# Side-chain requirements for a minibinder against a Conexibacter anti-sigma factor antagonist

A binder at this site has to cover exposed hydrophobic side chains while accommodating the acidic and basic groups among them. The target is an anti-sigma factor antagonist from Conexibacter, possibly a single domain of the protein, and the binder is 63 residues long. All structures and outcomes here are computed, with no measurement of affinity behind them.

Target sequence: MTIEHDIGNAHDGPFGLHAAKLGGTYRMRLRGEFDLAAVETVEDALARAFDGDTQLLEIDLGQLTFLDSSGLRTILEARDRAASSGVRLRLVRGIEPVQRVFAITGLEASLPFADEPCG

Starting binder: RRRRRRRRRRRFRSLEDLIILVLEIVELVIYLYRNDGVDPETVLYIIIELIRYMLYAYIERAQ

The binder engages the target with two helices. On helix 1, L28 lies against target S69, L72 and R73, and L32 meets target T105 and L107. Binder Y31 rests on target L76 and E77 and hydrogen-bonds to D80. Binder E27 and D36 form salt bridges with target R73 and R79, respectively.

On helix 2, binder I46, L50, Y53 and M54 together cover target P97, R100, V101, I104 and T105. Binder Y53 also hydrogen-bonds to the backbone of target P97, and M54 reaches target D68. Further along, binder A57 and R61 meet target F66, and R61 pairs with target E33 and D35.

Each variant carries one or two replacements in the binder and is compared with the parent sequence, meaning the best design up to that point.

## The rim and the polar contacts

With Y45R, predicted affinity falls sharply. The parent's tyrosine, on helix 2, only grazes target I104, yet the arginine variant cannot be placed reliably on the target. So slight a contact does not explain the loss, although the aromatic ring may help to support the binder's own fold.

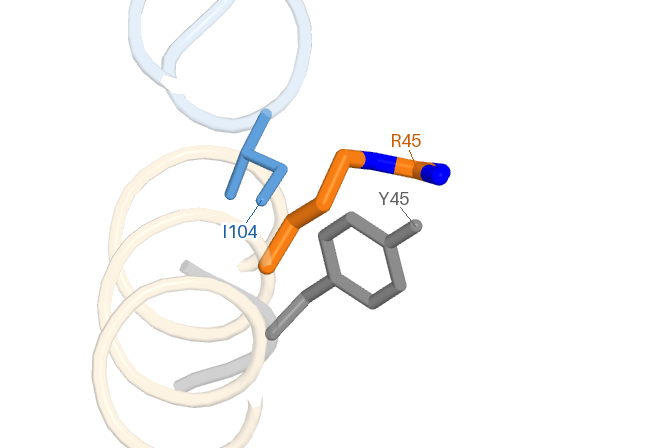
Y45R near target I104, with the variant laid onto the earlier pose; in the close-ups the old side chain is gray, the new one orange and target residues blue. These views use one predicted model apiece and draw its polar contacts as dashes; only those that persist from model to model count as bonds in the text.

The variant combining E24Y and Y31K ranks lower than the parent sequence and adopts a different pose. Binder E24 sits near the like charge of target D68 and makes a backbone hydrogen bond with S69, whereas tyrosine merely brushes S69. Lysine at position 31 keeps no lasting contact, giving up the ring's packing against target L76 and E77 and its hydrogen bond to D80. That loss is a plausible cause, but the two replacements cannot be separated.

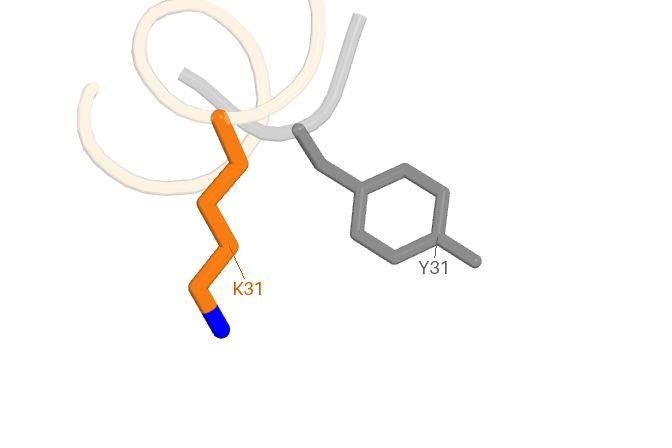
Y31K, with the old binder laid onto the new pose and no target residue close enough to be drawn.

D36E together with M54Q underperforms in silico. The longer acid at position 36 retains the salt bridge to target R79 and additionally reaches L107. Glutamine at position 54 stays against target D68 and gains contact with S69, including a hydrogen bond to its backbone, but loses methionine's contact with V101. Trading nonpolar contact for a polar group that must shed water may be unfavorable, though D36E could also contribute.

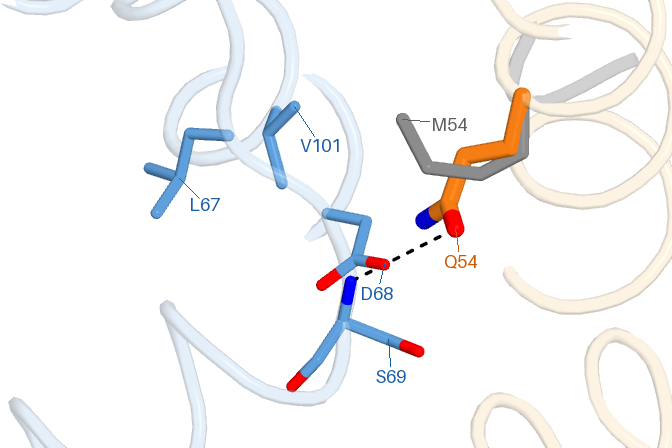
M54Q among target L67, D68, S69 and V101.

## The margins and the hydrophobic center

Predicted affinity is much higher with I25V and E60K. Position 25 on helix 1 skims target S69 as either isoleucine or valine, and position 60 on helix 2 has no persistent target contact with either charge. Elsewhere, binder Y31 gains packing against target D80, while binder L50 loses contact with target T105. These small shifts do not account for the size of the gain, and neither replacement can take sole credit. Both enter the parent sequence.

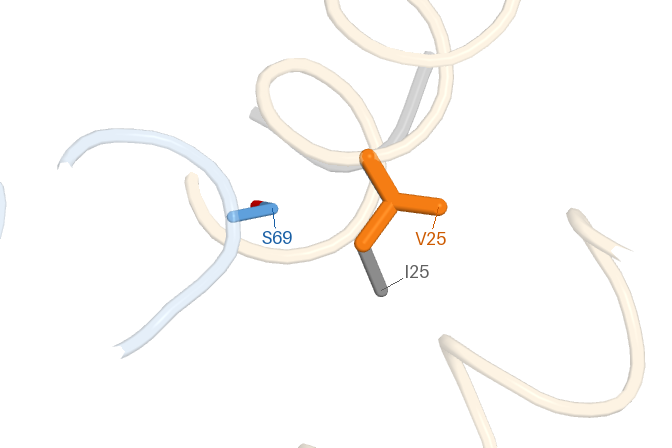
I25V beside target S69.

The pair R9N and L32Y is predicted to be very harmful, and no reliable pose emerges. In the parent sequence, binder R9 reaches from a loop to form a salt bridge with target E33, and binder L32 fits against target L76, T105 and L107. Asparagine removes the charge needed for the former interaction, and tyrosine brings a larger, polar-tipped ring into the latter. This variant alone cannot distinguish the two effects.

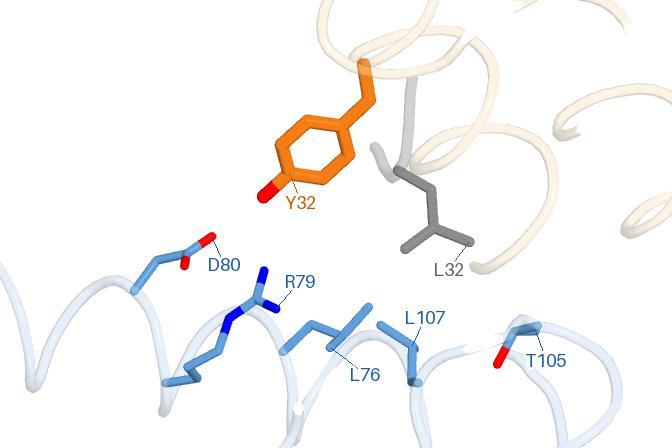
L32Y, with the variant laid onto the earlier pose, near target L76, R79, D80, T105 and L107.

V29A outperforms the parent sequence in silico and is carried forward. Neither side chain at this helix 1 position makes sustained contact with the target, and the only interface change is that binder L32 loses contact with target T105. Alanine favors helices more than the β-branched valine does, so the benefit may arise within the binder.

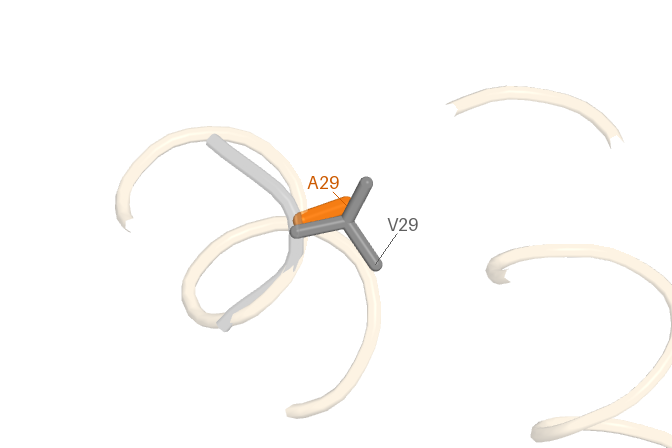
V29A, with no target residue close enough to be drawn.

## Around the target loop at F66 and D68

M54W ranks far lower. Methionine in the current parent sequence rests against target D68, while tryptophan extends to S69 and V101 and hydrogen-bonds to the backbone of L67. Binder E24, L32 and E49 also gain interactions, with target S69, T105 and I104, respectively. However, binder L28 loses its packing against target S69 and R73, and binder Y31 loses target E77. The bulky indole appears to win local contacts at the expense of the seating of helix 1.

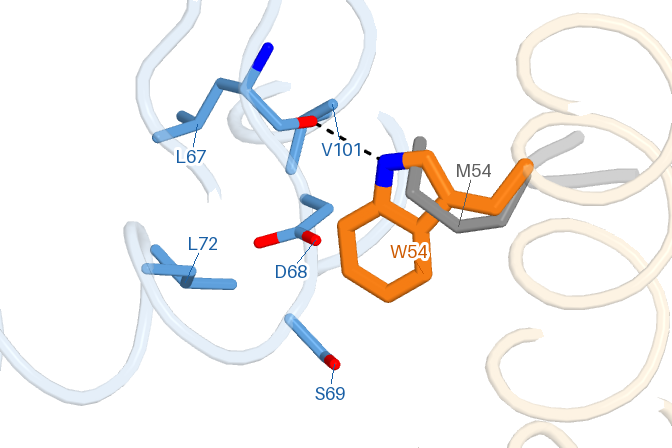
M54W among target L67, D68, S69, L72 and V101.

When R9I is combined with Y58R, predicted affinity is lower. Position 9 has no stable target contact in this parent sequence or in the variant. Binder Y58, by contrast, lies against target F66 and D68 and hydrogen-bonds to D68, whereas arginine retains only a glancing contact with F66. Binder R61 also loses its salt bridge to target D35, although binder Y31 gains contact with target R73. The contacts point toward position 58, where a positive charge seems a poor substitute for the ring even beside an aspartate, but Y58R is not tested alone.

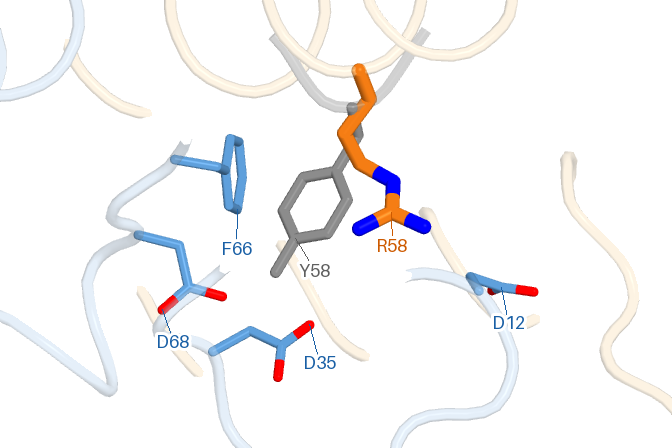
Y58R with target D12, D35, F66 and D68.

## The edge near target S69 and S70

E24Q leaves predicted affinity essentially unchanged, and the parent sequence is retained. Binder E24 now lies against target S70 and forms a salt bridge with R73. Glutamine makes only light contacts with target L36, D68, S69 and S70. The bridge therefore seems dispensable, perhaps because binder E27 also pairs with that arginine.

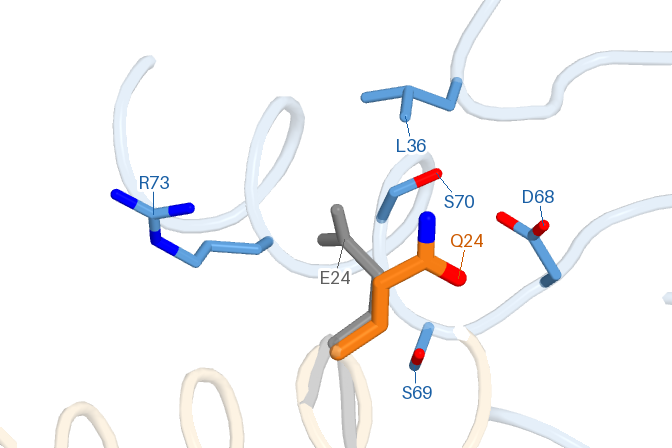
E24Q near target L36, D68, S69, S70 and R73.

E24P with A57M is predicted to be harmless but brings no advantage, so neither is kept. Proline gives up the salt bridge to target R73 and just brushes S69 and S70. At position 57, methionine turns alanine's marginal contact with target F66 into packing against both F66 and P97. Both positions may be tolerant, or a gain at one may offset a loss at the other.

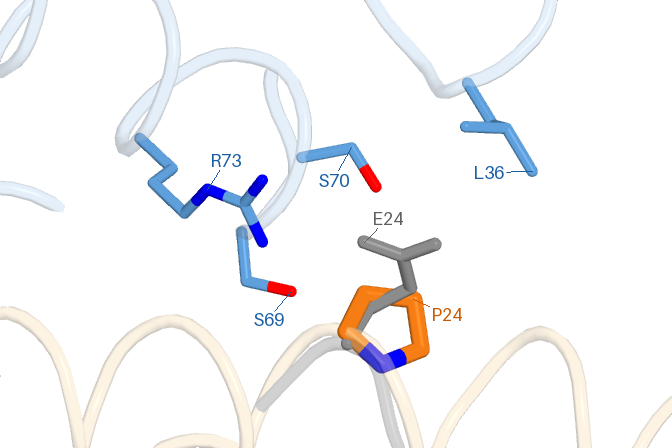
E24P near target L36, S69, S70 and R73.

## The faces of the two helices

L28G and E49Y together lower predicted affinity greatly, and the pose changes. Glycine has no side chain to replace leucine's contacts with target S69, L72 and R73, and it also tends to destabilize helices. Tyrosine at position 49 loses the faint contact that glutamate makes with target I104. Removal of the central leucine is the likelier cause, though this remains an inference from a paired change.

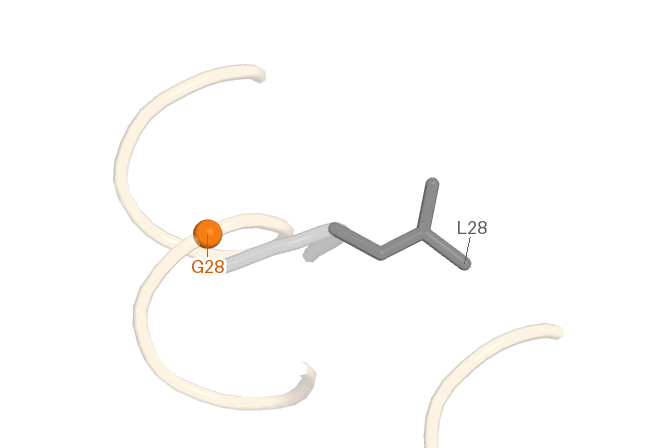
L28G, with the old binder laid onto the new pose and no target residue close enough to be drawn.

The variant carrying M54Y and R61H ranks lower. Tyrosine keeps methionine's contact with target D68, adds F66, L67 and V101, and hydrogen-bonds to the L67 backbone. Histidine, shorter than arginine and mostly neutral, loses the salt bridges to target E33 and D35 and the packing against E33 and F66. Binder Y31 shifts its packing from target D80 toward R73, and binder L50 regains target T105. Either replacement may be responsible. All three alternatives to M54 add a hydrogen bond to the target backbone, yet none belongs to an improved variant.

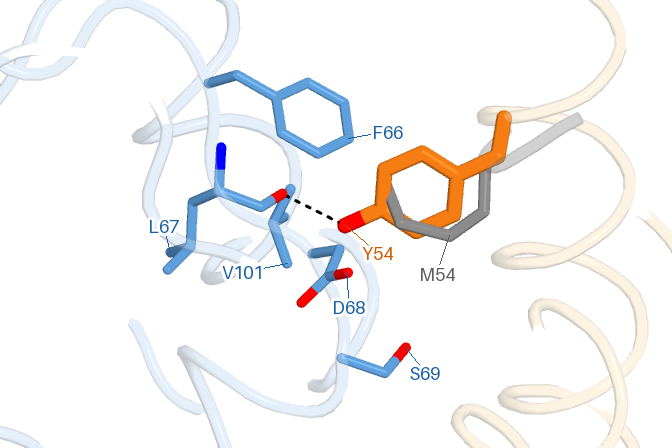
M54Y among target F66, L67, D68, S69 and V101.

For L28Y with Y31F, predicted affinity drops steeply, and the model finds no dependable binding arrangement. Tyrosine may be too large for the space that leucine occupies against target S69, L72 and R73. Phenylalanine preserves the ring at position 31 but lacks the hydroxyl that bonds to target D80. Without a pose, neither explanation can be checked.

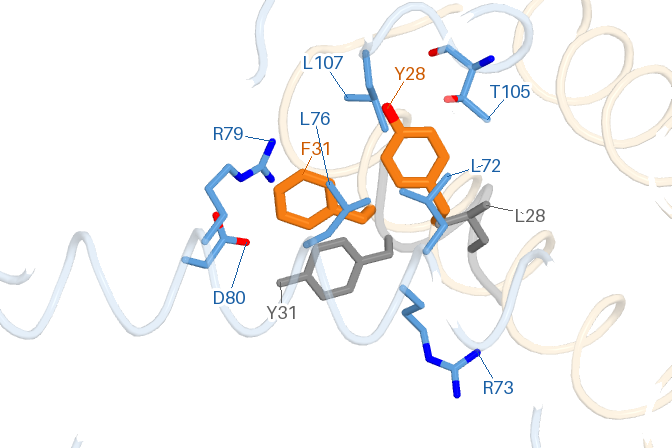
L28Y and Y31F, with the variant laid onto the earlier pose, near target L72, R73, L76, R79, D80, T105 and L107.

## Charges near target R73

E27D underperforms by a wide margin in silico. Both acids form a salt bridge with target R73, and the only other change is an added contact between binder Y31 and the same arginine. The contacts thus leave the result unexplained. Aspartate is shorter by one methylene and less favorable in a helix, so it may maintain the bridge only at some structural cost.

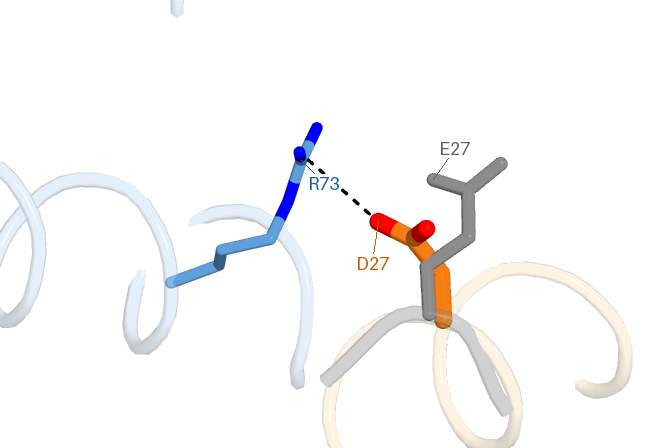
E27D beside target R73.

E24Q combined with I47E is predicted to be helpful, and both join the parent sequence. Glutamine again exchanges the salt bridge to target R73 and the packing against S70 for light contacts with L36, D68, S69 and S70. Position 47 on helix 2 does not engage the target before or after. Because E24Q alone makes no difference on the same parent, the gain probably comes from I47E or from the combination, by a route the contacts do not reveal.

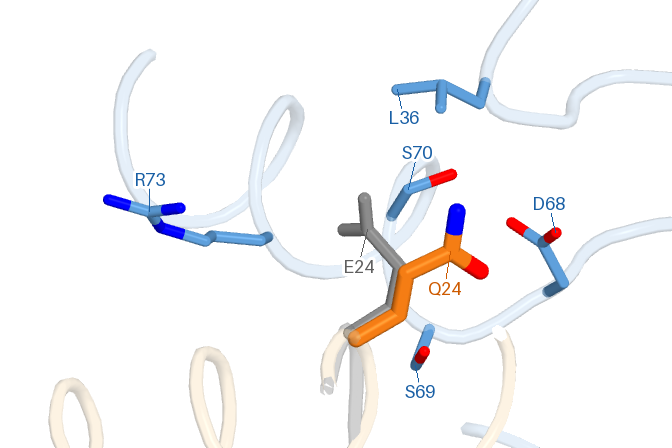
E24Q near target L36, D68, S69, S70 and R73.

With Y31D and E49R, the design ranks much lower. Aspartate forms a salt bridge with target R73 but sits near the like charge of E77, and it forfeits tyrosine's packing against L76 and E77 and the hydrogen bond to D80. Arginine at position 49 makes firmer contact with target I104 than glutamate does. Binder L28 loses target S69, while binder D36 is no longer close to the like charge of target D80. The new salt bridge appears not to compensate for the missing ring, although E49R may share the blame.

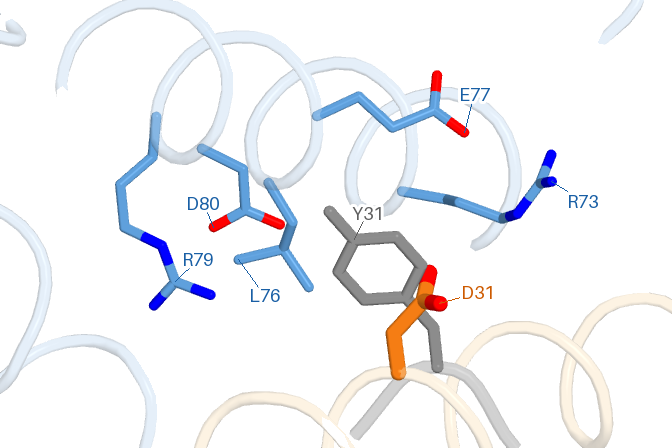
Y31D among target R73, L76, E77, R79 and D80.

## Aliphatic side chains on the two helices

I51V ranks about level with the parent sequence and is not adopted. Neither residue at this helix 2 position holds a contact with the target, consistent with the loss of one carbon having little effect.

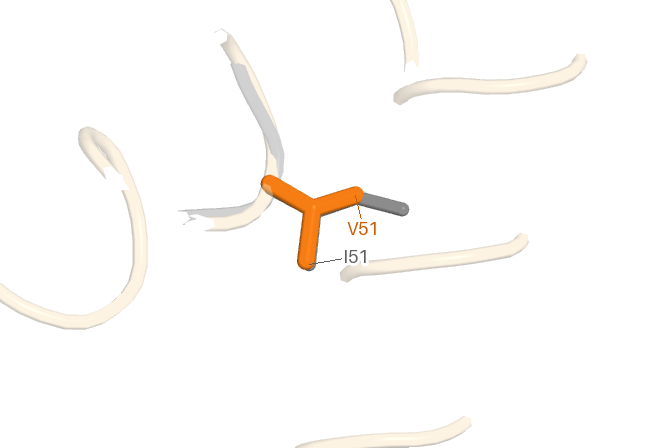
I51V, with no target residue close enough to be drawn.

L32Y on its own makes predicted affinity far lower. The parent's leucine sits against target L107, whereas the tyrosine variant yields no trustworthy pose. This suggests that the site cannot accommodate the larger ring, and that L32Y could by itself explain the earlier result with R9N.

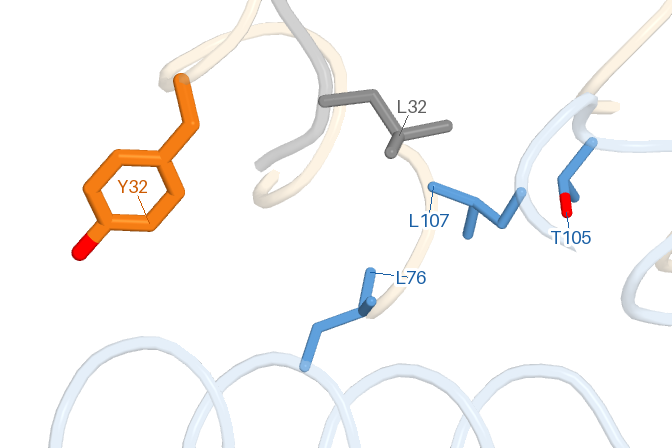
L32Y, with the variant laid onto the earlier pose, near target L76, T105 and L107.

## The resulting interface

The best design carries E24Q, I25V, V29A, I47E and E60K. It ranks far higher than the starting binder, and its interface is predicted with confidence.

Final binder: RRRRRRRRRRRFRSLEDLIILVLQVVELAIYLYRNDGVDPETVLYIEIELIRYMLYAYIKRAQ

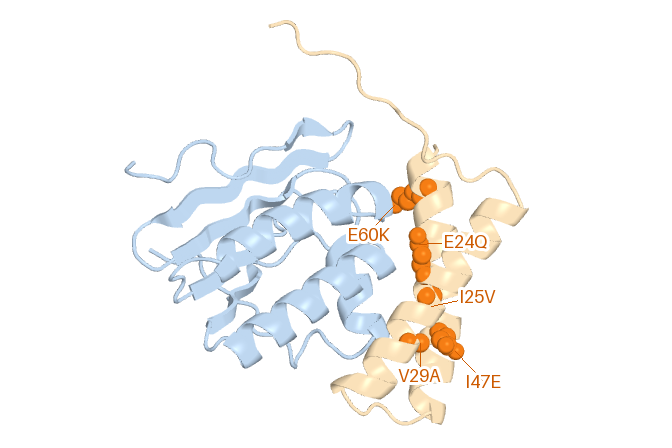
The whole final complex, with the target pale blue, the binder pale orange and side chains that differ from the start as orange spheres.

The predictions favor preserving the central contacts and adjusting their surroundings, since every retained replacement has little or no direct contact with the target. On binder helix 1, they favor leucine at 28 against target S69, L72 and R73, and leucine at 32 against L107. Tyrosine at 31 suits the mixed surface of target L76, E77 and D80 by supplying both a ring and a hydroxyl, although positions 28 and 31 are only varied alongside other changes. Target R73 is best served by glutamate at binder position 27, and R79 pairs with an acid at 36.

On binder helix 2, the favored design keeps a flexible methionine at 54, tyrosines at 45 and 58, and an arginine at 61 that reaches target E33, D35 and F66. The evidence for 58 and 61 likewise comes from paired replacements. Binder I46, L50 and Y53 cover the target surface from P97 to T105, but their importance is untested.

The predictions argue against tyrosine at binder position 32, tryptophan at 54, aspartate at 27 and arginine at 45, and more tentatively against replacing L28 or Y31. An added hydrogen bond or salt bridge does not reliably raise predicted affinity here, particularly when it comes at the cost of existing nonpolar packing.